# Designing an antibody against Rpo8

The binder covers a patch of strands and loops on Rpo8, a DNA-directed RNA polymerase subunit from Caldisphaera. This surface mixes aromatic and aliphatic side chains with several lysines.

Target sequence: MINIEAEVKEIIQSKLQGAKIVNASNGNTQIYFDLVQDMIKISEKDKIQIVIDENKPENLDIYDFCGHGYLVKPEEESRITILSLWGIIFQFEPPLGLKENTKYYLCLRKI

Starting antibody Fv: VH: EVQLVESGGGLVQPGGSLRLSCAASGYTISDDDIHWVRQAPGKGLEWIGGIDAEFGYTIFSPKFKGRFTISADTSKNTAYLQMNSLRAEDTAVYYCAREGLEYSFDYWGQGTLVTVSS VL: DIQMTQSPSSLSASVGDRVTITCRASSSVGYSSFHWYQQKPGKAPKLLIYSDSNLESGVPSRFSGSRSGTDFTLTISSLQPEDFATYYCQQVDLLTFLLTFGQGTKVEIK

Structure prediction before any mutation:
């Protein structure tokens, strides 16, 4: 299980997805993700938690958003993690060590 | 054993509506997503959309967005395809399928025929 | 908007023949996953190969998949009578989540 806590640094308009993009970080990890309607209510300086696991998280009720998906491309090629949840993109720098052809659950909440 | 059974197909007039059901057994639909795919007579396969029954959101091919909706009832282990404003070109066999690895479709129902004809 | 082109659209072959079916993607190959399905008359499609080359459980080993650039190939090493069917490739664009099927290839046994 991967567990990342981070602070929202900015929220940007996205041209590609017709949605906003959230940038969050904790000093070691930079995170970018698509913010789709009704996914989560957040603002700059909010704290968020992201959990990533091959197994479905046990207590789903605490999360504002959960989805599942796959690596878009090998981390060795991209030098980052790009995870697609039905086309909702989450990016992590540096890479998290995720495997190809493996289903991951990603859950997100404001803390 | 995983099984998917579509029902609710039949003859409908243009402009009409129809709801198809996909009853799942051998697994729980909140664990693996359900997609709808159709095949017009003598034609190929066409993806319509899918539902994540656990988290409650849907996705559609751009072609079908707005006319069709997908829903699920987890207590009945069943997904639904609601089709509105039907046209002759919507005549097809409609399949439901379970999402497998890398968004492949690893289990399919046998399909239900929808005929749109005046 | 041509996403996937299957070739040939039909073929006839004898039992024991090696059969090759190709799907060509028009673009976007580094961000897609590709699958192959078999469909027999009056039946639902059946998954054969997922993610380019992984054999689905219960599928005979005479089926194989490969990828070279934008070309995706399904091979049947020794055609059997039960292999007459239509074969479909499928592309899943992982960035946009658009699923597209090829138009199909009908394989007939002589």
């Amino acid at each position: 299980m991967i567990n990342i806590e981070a602070e929202v640094k900015e929220i940007i308009q996205s041209k590609l997805q017709g949605a906003k993009i959230v940038n969050a970080s904790n000093g070691n990890t930079q995170i970018y993700f698509d913010l789709v309607q009704d996914m989560i209510k957040i603002s700059e300086k909010d704290k968020i938690q992201i959990v990533i696991d091959e197994n479905k998280p046990e207590n789903l009720d605490i999360y504002d958003f959960c989805g599942h998906g796959y690596l878009v491309k090998p981390e060795e090629e991209s030098r980052i993690t790009i995870l697609s949840l039905w086309g909702i993109i989450f990016q992590f720098e540096p890479p998290l060590g995720l495997k190809e052809n493996t289903k991951y659950y990603l859950c997100l909440r404001k803390i | 054993e995983v099984q998917l059974v579509e029902s609710g197909g039949g003859l409908v007039q243009p402009g009409g509506s129809l709801r198809l059901s996909c009853a799942a057994s051998g697994y729980t639909i909140s664990d693996d997503d359900i997609h709808w795919v159709r095949q017009a007579p003598g034609k190929g396969l066409e993806w319509i959309g899918g539902i994540d029954a656990e988290f409650g959101y849907t996705i559609f091919s751009p072609k079908f967005k707005g006319r069709f909706t997908i829903s699920a009832d987890t207590s009945k282990n069943t997904a639904y395809l609601q089709m509105n404003s039907l046209r002759a070109e919507d005549t097809a066999v409609y399949y439901c399928a379970r999402e497998g690895l890398e968004y492949s479709f690893d289990y399919w129902g046998q399909g239900t025929l929808v005929t749109v004809s005046s | 908007d041509i996403q996937m082109t299957q070739s040939p659209s039909s073929l006839s072959a004898s039992v024991g023949d090696r059969v090759t079916i190709t799907c060509r993607a028009s673009s976007s190959v580094g961000y897609s996953s590709f699958h192959w399905y078999q469909q027999k008359p009056g039946k639902a499609p059946k998954l054969l190969i997922y993610s380019d080359s992984n054999l689905e459980s219960g599928v005979p080993s005479r089926f194989s998949g490969s990828r070279s650039g934008t070309d995706f190939t399904l091979t049947i090493s020794s055609l059997q009578p039960e292999d007459f069917a239509t074969y479909y490739c499928q592309q899943v664009d992982l960035l946009t989540f658009l699923l597209t099927f090829g138009q199909g290839t009908k394989v007939e046994i002589k």

All structures and binding effects here are computed, and none has been checked by experiment. Numbering is sequential along each chain. Binder residues are marked VH or VL, and unmarked residues belong to the target. Each variant is compared with the current lead, initially the starting design.

## The CDR-H3 region and neighboring loops

Q: What do VH E102F, VH Y103A and VL F97S do together?

A: The variant is predicted to bind much more weakly. VH A103 loses the tyrosine's packing on Y70 and W86 and its hydrogen bonds to the S84 and W86 backbone. VH F102 keeps only packing on N101, while VL S97 still touches W86. Lost aromatic and polar contacts probably both contribute.

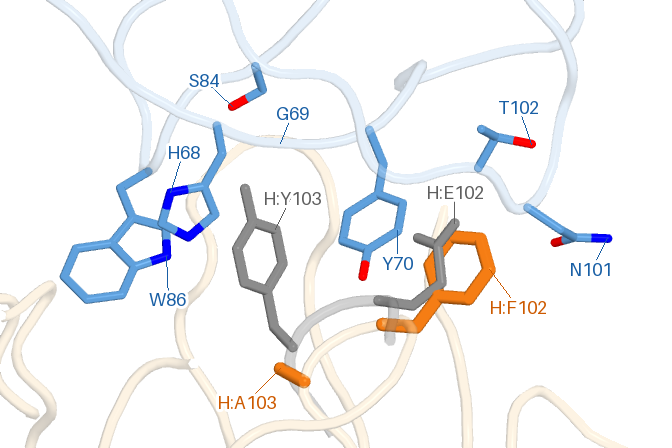
VH E102F and Y103A near Y70, S84, W86 and N101, with old side chains gray, new ones orange and target residues blue. Dashes in these pictures mark polar contacts in a single prediction; the text goes by what most predictions agree on, which may be fewer bonds.

Q: What about VH E54I with VH E99S?

A: This pair is predicted to destabilize the complex. In CDR-H2, VH I54 packs on K56 and L60 but cannot keep the glutamate's salt bridge to K56. VH S99 loses the hydrogen bond to W86, although VH D33 gains one. Either substitution could be responsible.

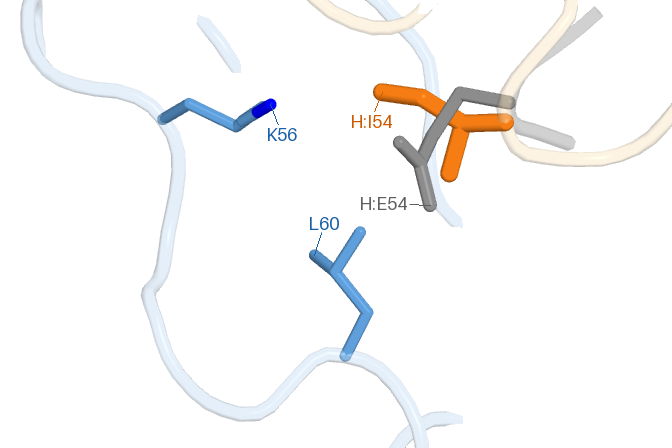
VH E54I beside K56 and L60.

Q: How do VL L94W and VL L95F fare in CDR-L3?

A: By the model, the variant is less likely to bind. Both leucines pack on V72, whereas the tryptophan moves to Y70 and the phenylalanine to I89. VH D31 also loses its bonds to K56 and K103, suggesting that the added bulk shifts the wider interface.

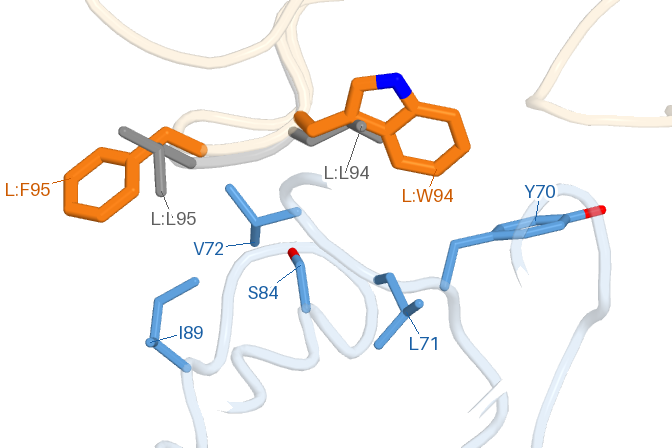
VL L94W and L95F near Y70, V72, S84 and I89.

## CDR-H1 and its partners

Q: What follows from VH S30T, VH Y57S and VH E102M?

A: The variant is predicted to bind more tightly and becomes the current lead. VH T30 keeps the backbone hydrogen bond to K56, while VH S57 gives up packing on F65. VH M102 retains the glutamate's contacts except its hydrogen bond to the N101 backbone. An uncharged chain may suit the Y70 ring, but no substitution is tested alone.

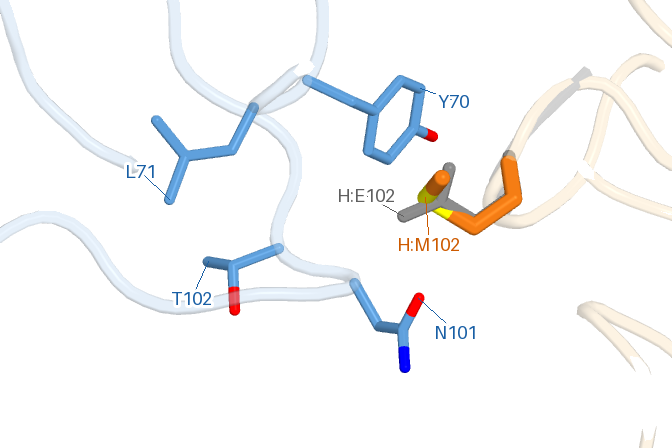
VH E102M beside Y70 and N101.

Q: Does VH D32E change anything?

A: Predicted binding is about the same, so the current lead stays. Both acids form a salt bridge with K103, whose flexible side chain apparently accommodates either length.

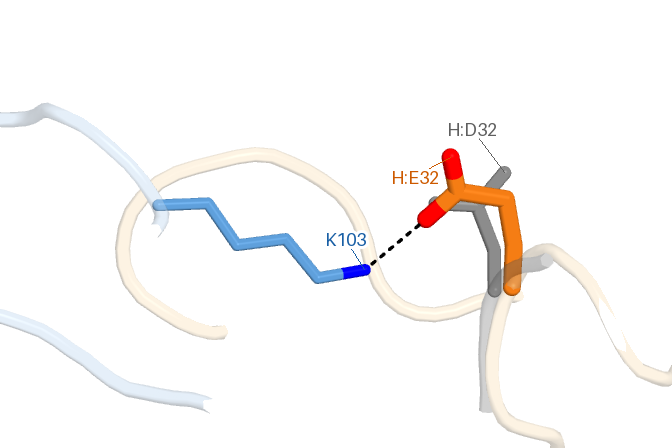
VH D32E beside K103.

Q: What comes of VH D33Y, VL Y31G and VL F97L?

A: The model makes this variant less likely to bind. VH Y33 replaces a hydrogen bond to H68 with packing, and VL L97 keeps contact with W86. In CDR-L1, glycine removes the ring that rests on V72 and K73, a plausible cost.

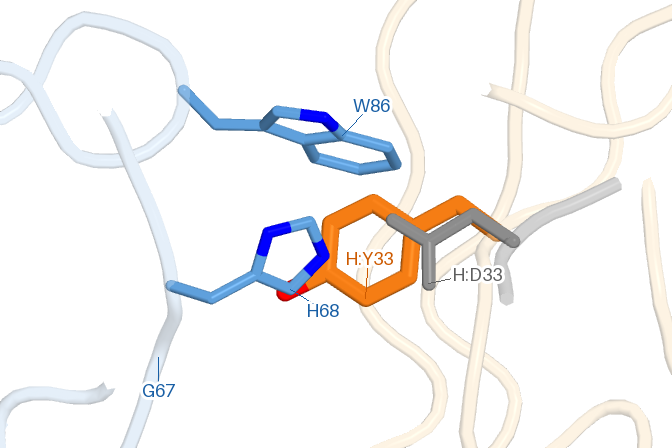
VH D33Y near H68 and W86.

## The surface around Y70 and W86

Q: How do VH L101H, VH Y103S and VL L95I perform?

A: They are predicted to destabilize the complex greatly. VH H101 loses the leucine's faint contacts, and VH S103 only grazes Y70. Serine has a hydroxyl but seems too short to make the tyrosine's hydrogen bonds. VL I95 leaves I89 and gains backbone hydrogen bonds with S84 and G87, evidently without compensating.

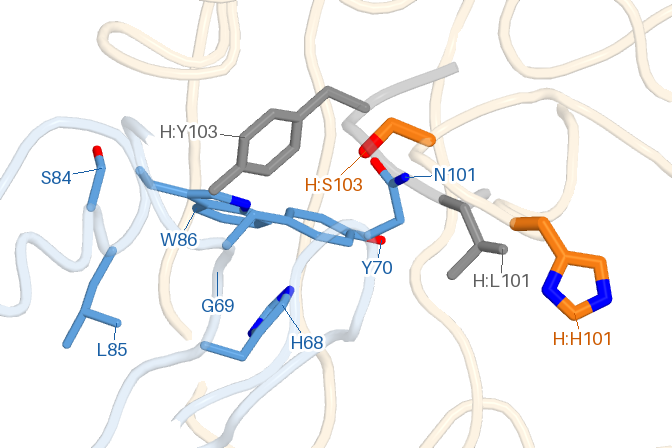
VH Y103S and L101H near Y70, S84, W86 and N101.

Q: And VH L101Q with VH Y103R?

A: Weaker binding is predicted. VH Q101, like leucine, only brushes Y70 and N101. VH R103 packs on Y70 but loses the tyrosine's contacts with S84 and W86, and CDR-H1 loses bonds to both K56 and K103. Length alone appears not to replace a ring tipped with a hydroxyl.

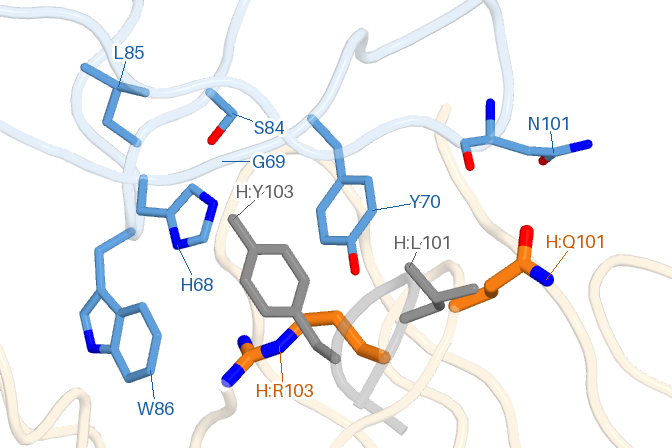
VH Y103R and L101Q near Y70, S84, W86 and N101.

Q: What is the effect of VH T58I in CDR-H2?

A: The variant is about as likely to bind, by the model, and is not kept. Either side chain only skims W86. Extra packing by VH F55 and VH S57 brings no evident benefit.

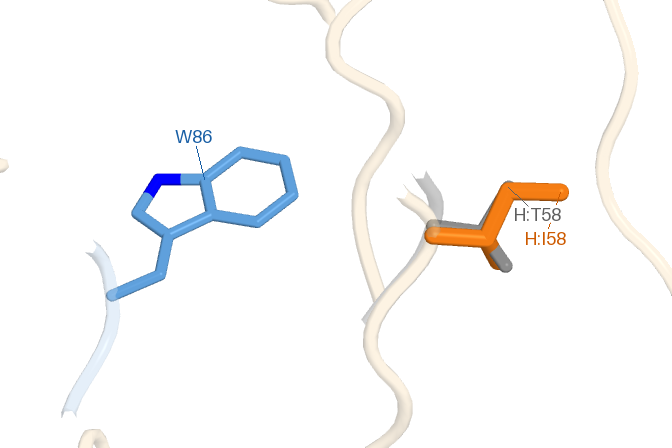
VH T58I near W86.

Q: Where do VH L101I and VL V29A lead?

A: They are predicted to stabilize the complex, and both are carried forward. VH I101 packs on N101, which leucine hardly reaches, although VH M102 loses its backbone hydrogen bond to Y70. Neither residue at VL 29 contacts the target steadily. Isoleucine's branching may fit better, but an indirect effect of the alanine remains possible.

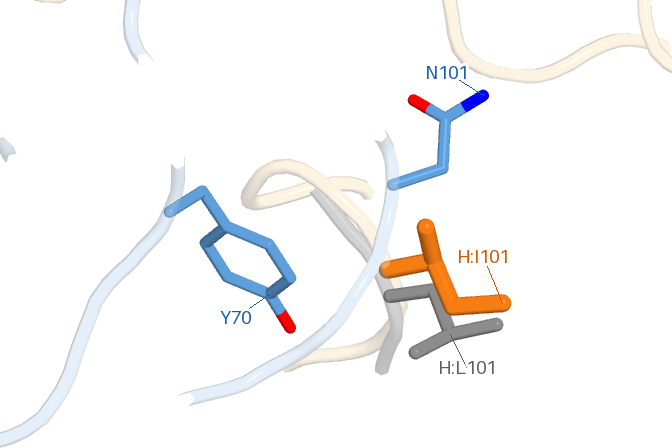
VH L101I beside Y70 and N101.

## The light-chain side

Q: What does VL G30E do in CDR-L1?

A: Predicted binding is essentially unchanged, and the glycine stays. Glutamate turns a marginal contact with K73 into a salt bridge. The cost of taking water away from both charges may offset their attraction.

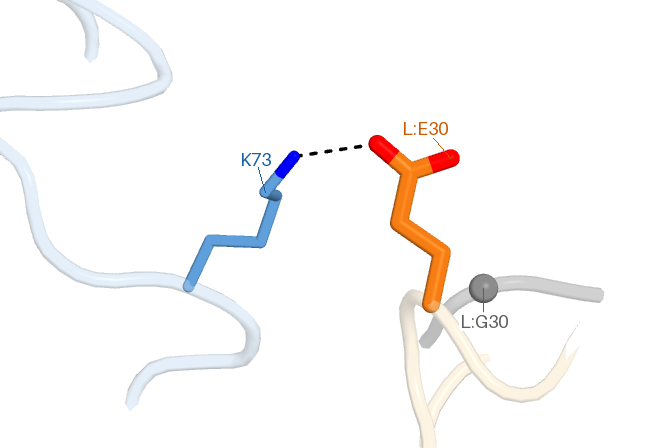
VL G30E beside K73.

Q: What happens with VL S51V, VL L95I and VL F97L?

A: The variant is predicted to bind more weakly. In CDR-L2, VL V51 exchanges a hydrogen bond to N101 for packing. VL I95 loses I89, while VL L97 still meets W86. VH Y103 also loses both hydrogen bonds to the target backbone, so the cost may be partly indirect.

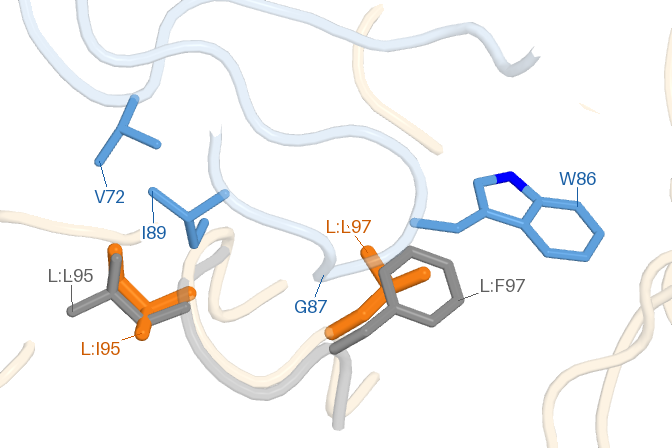
VL L95I and F97L near V72, W86 and I89.

## The H68 and W86 face and its surroundings

Q: How does VH D33A compare?

A: It is more likely to bind, by the model, and joins the current lead. Alanine keeps the packing on W86, and VH E99 takes over the hydrogen bond to H68. Removing a charge beside the tryptophan probably helps when another acid can satisfy the histidine.

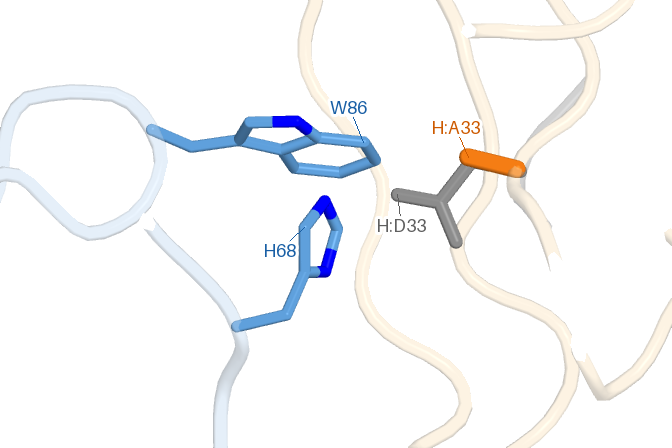
VH D33A beside H68 and W86.

Q: What results from VH G50R, VH I59G and VL S51F?

A: The variant is far less likely to bind, by the model. VH R50 packs on W86, but VH G59 nearly loses the isoleucine's contact there. VL F51 replaces the hydrogen bond to N101 with packing, and VH E99 loses its bond to H68. Trading nonpolar cover on W86 for a bulky charge may contribute.

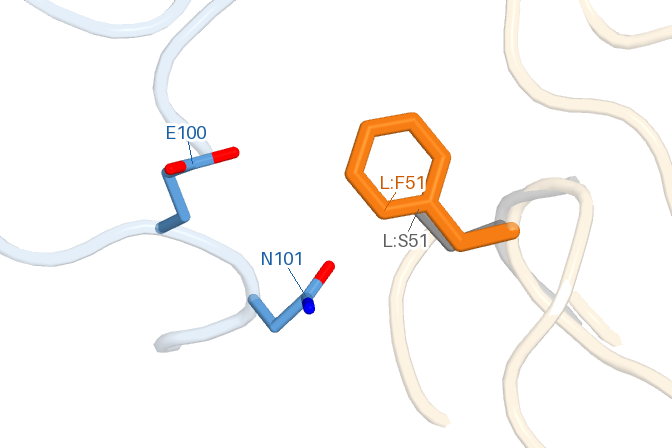
VL S51F near E100 and N101.

Q: What do VH F55A, VH S57I and VL L94W bring?

A: Much weaker binding is predicted. VH A55 gives up the ring's packing on C66, G67 and Y105, probably more than VH I57 recovers on W86. VL W94 still packs on V72 but loses the backbone hydrogen bond to S84, and VL L95 comes off V72.

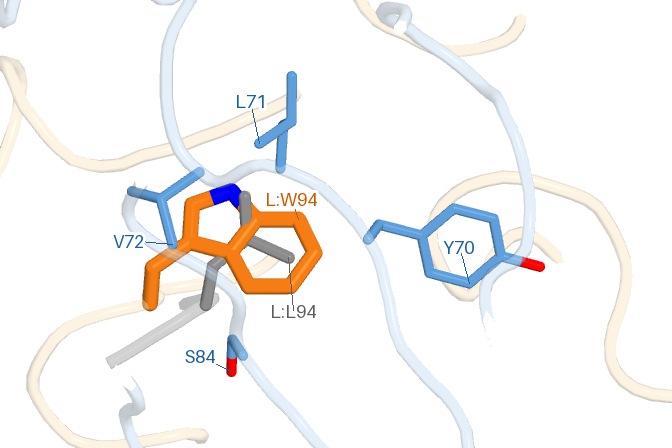
VL L94W near Y70, V72 and S84.

## What the target wants

The best design carries VH S30T, D33A, Y57S, L101I and E102M with VL V29A. It is predicted to bind much more tightly than the start, with a confidently modeled interface.

Final design: VH: EVQLVESGGGLVQPGGSLRLSCAASGYTITDDAIHWVRQAPGKGLEWIGGIDAEFGSTIFSPKFKGRFTISADTSKNTAYLQMNSLRAEDTAVYYCAREGIMYSFDYWGQGTLVTVSS VL: DIQMTQSPSSLSASVGDRVTITCRASSSAGYSSFHWYQQKPGKAPKLLIYSDSNLESGVPSRFSGSRSGTDFTLTISSLQPEDFATYYCQQVDLLTFLLTFGQGTKVEIK

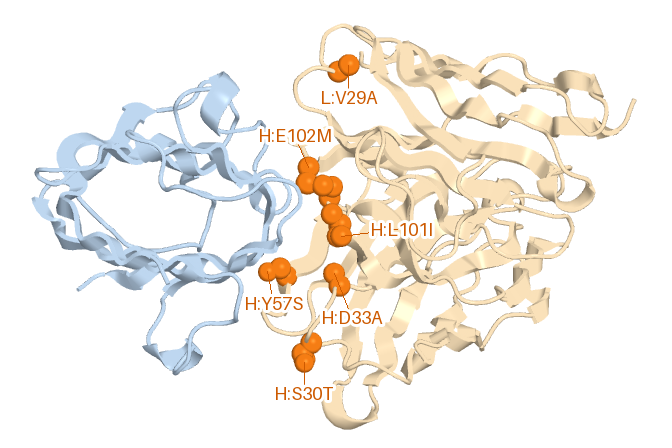
The final complex, with the target pale blue, the binder pale orange and side chains that differ from the start as orange spheres.

The predictions favor keeping tyrosine at VH 103, where it packs on Y70 and W86 and hydrogen-bonds to the target backbone. Every variant replacing it does worse, though each carries other substitutions. Around W86, they favor nonpolar cover from VH A33, VH I59 and VL F97, with VH E99 supplying hydrogen bonds to H68 and W86. The strongest designs also place uncharged VH I101 and VH M102 against N101.

Farther out, the modeled interface pairs acids at VH 31, 32 and 54 with K56 and K103, and a small hydroxyl at VL 51 with N101. It uses rings at VH 55 and VL 31, and leucines at VL 94 and 95 against V72.

The predictions argue against combinations that strip away those rings, enlarge the CDR-L3 leucines or trade the VL S51 hydrogen bond for packing. An added salt bridge to K73 offers no predicted gain.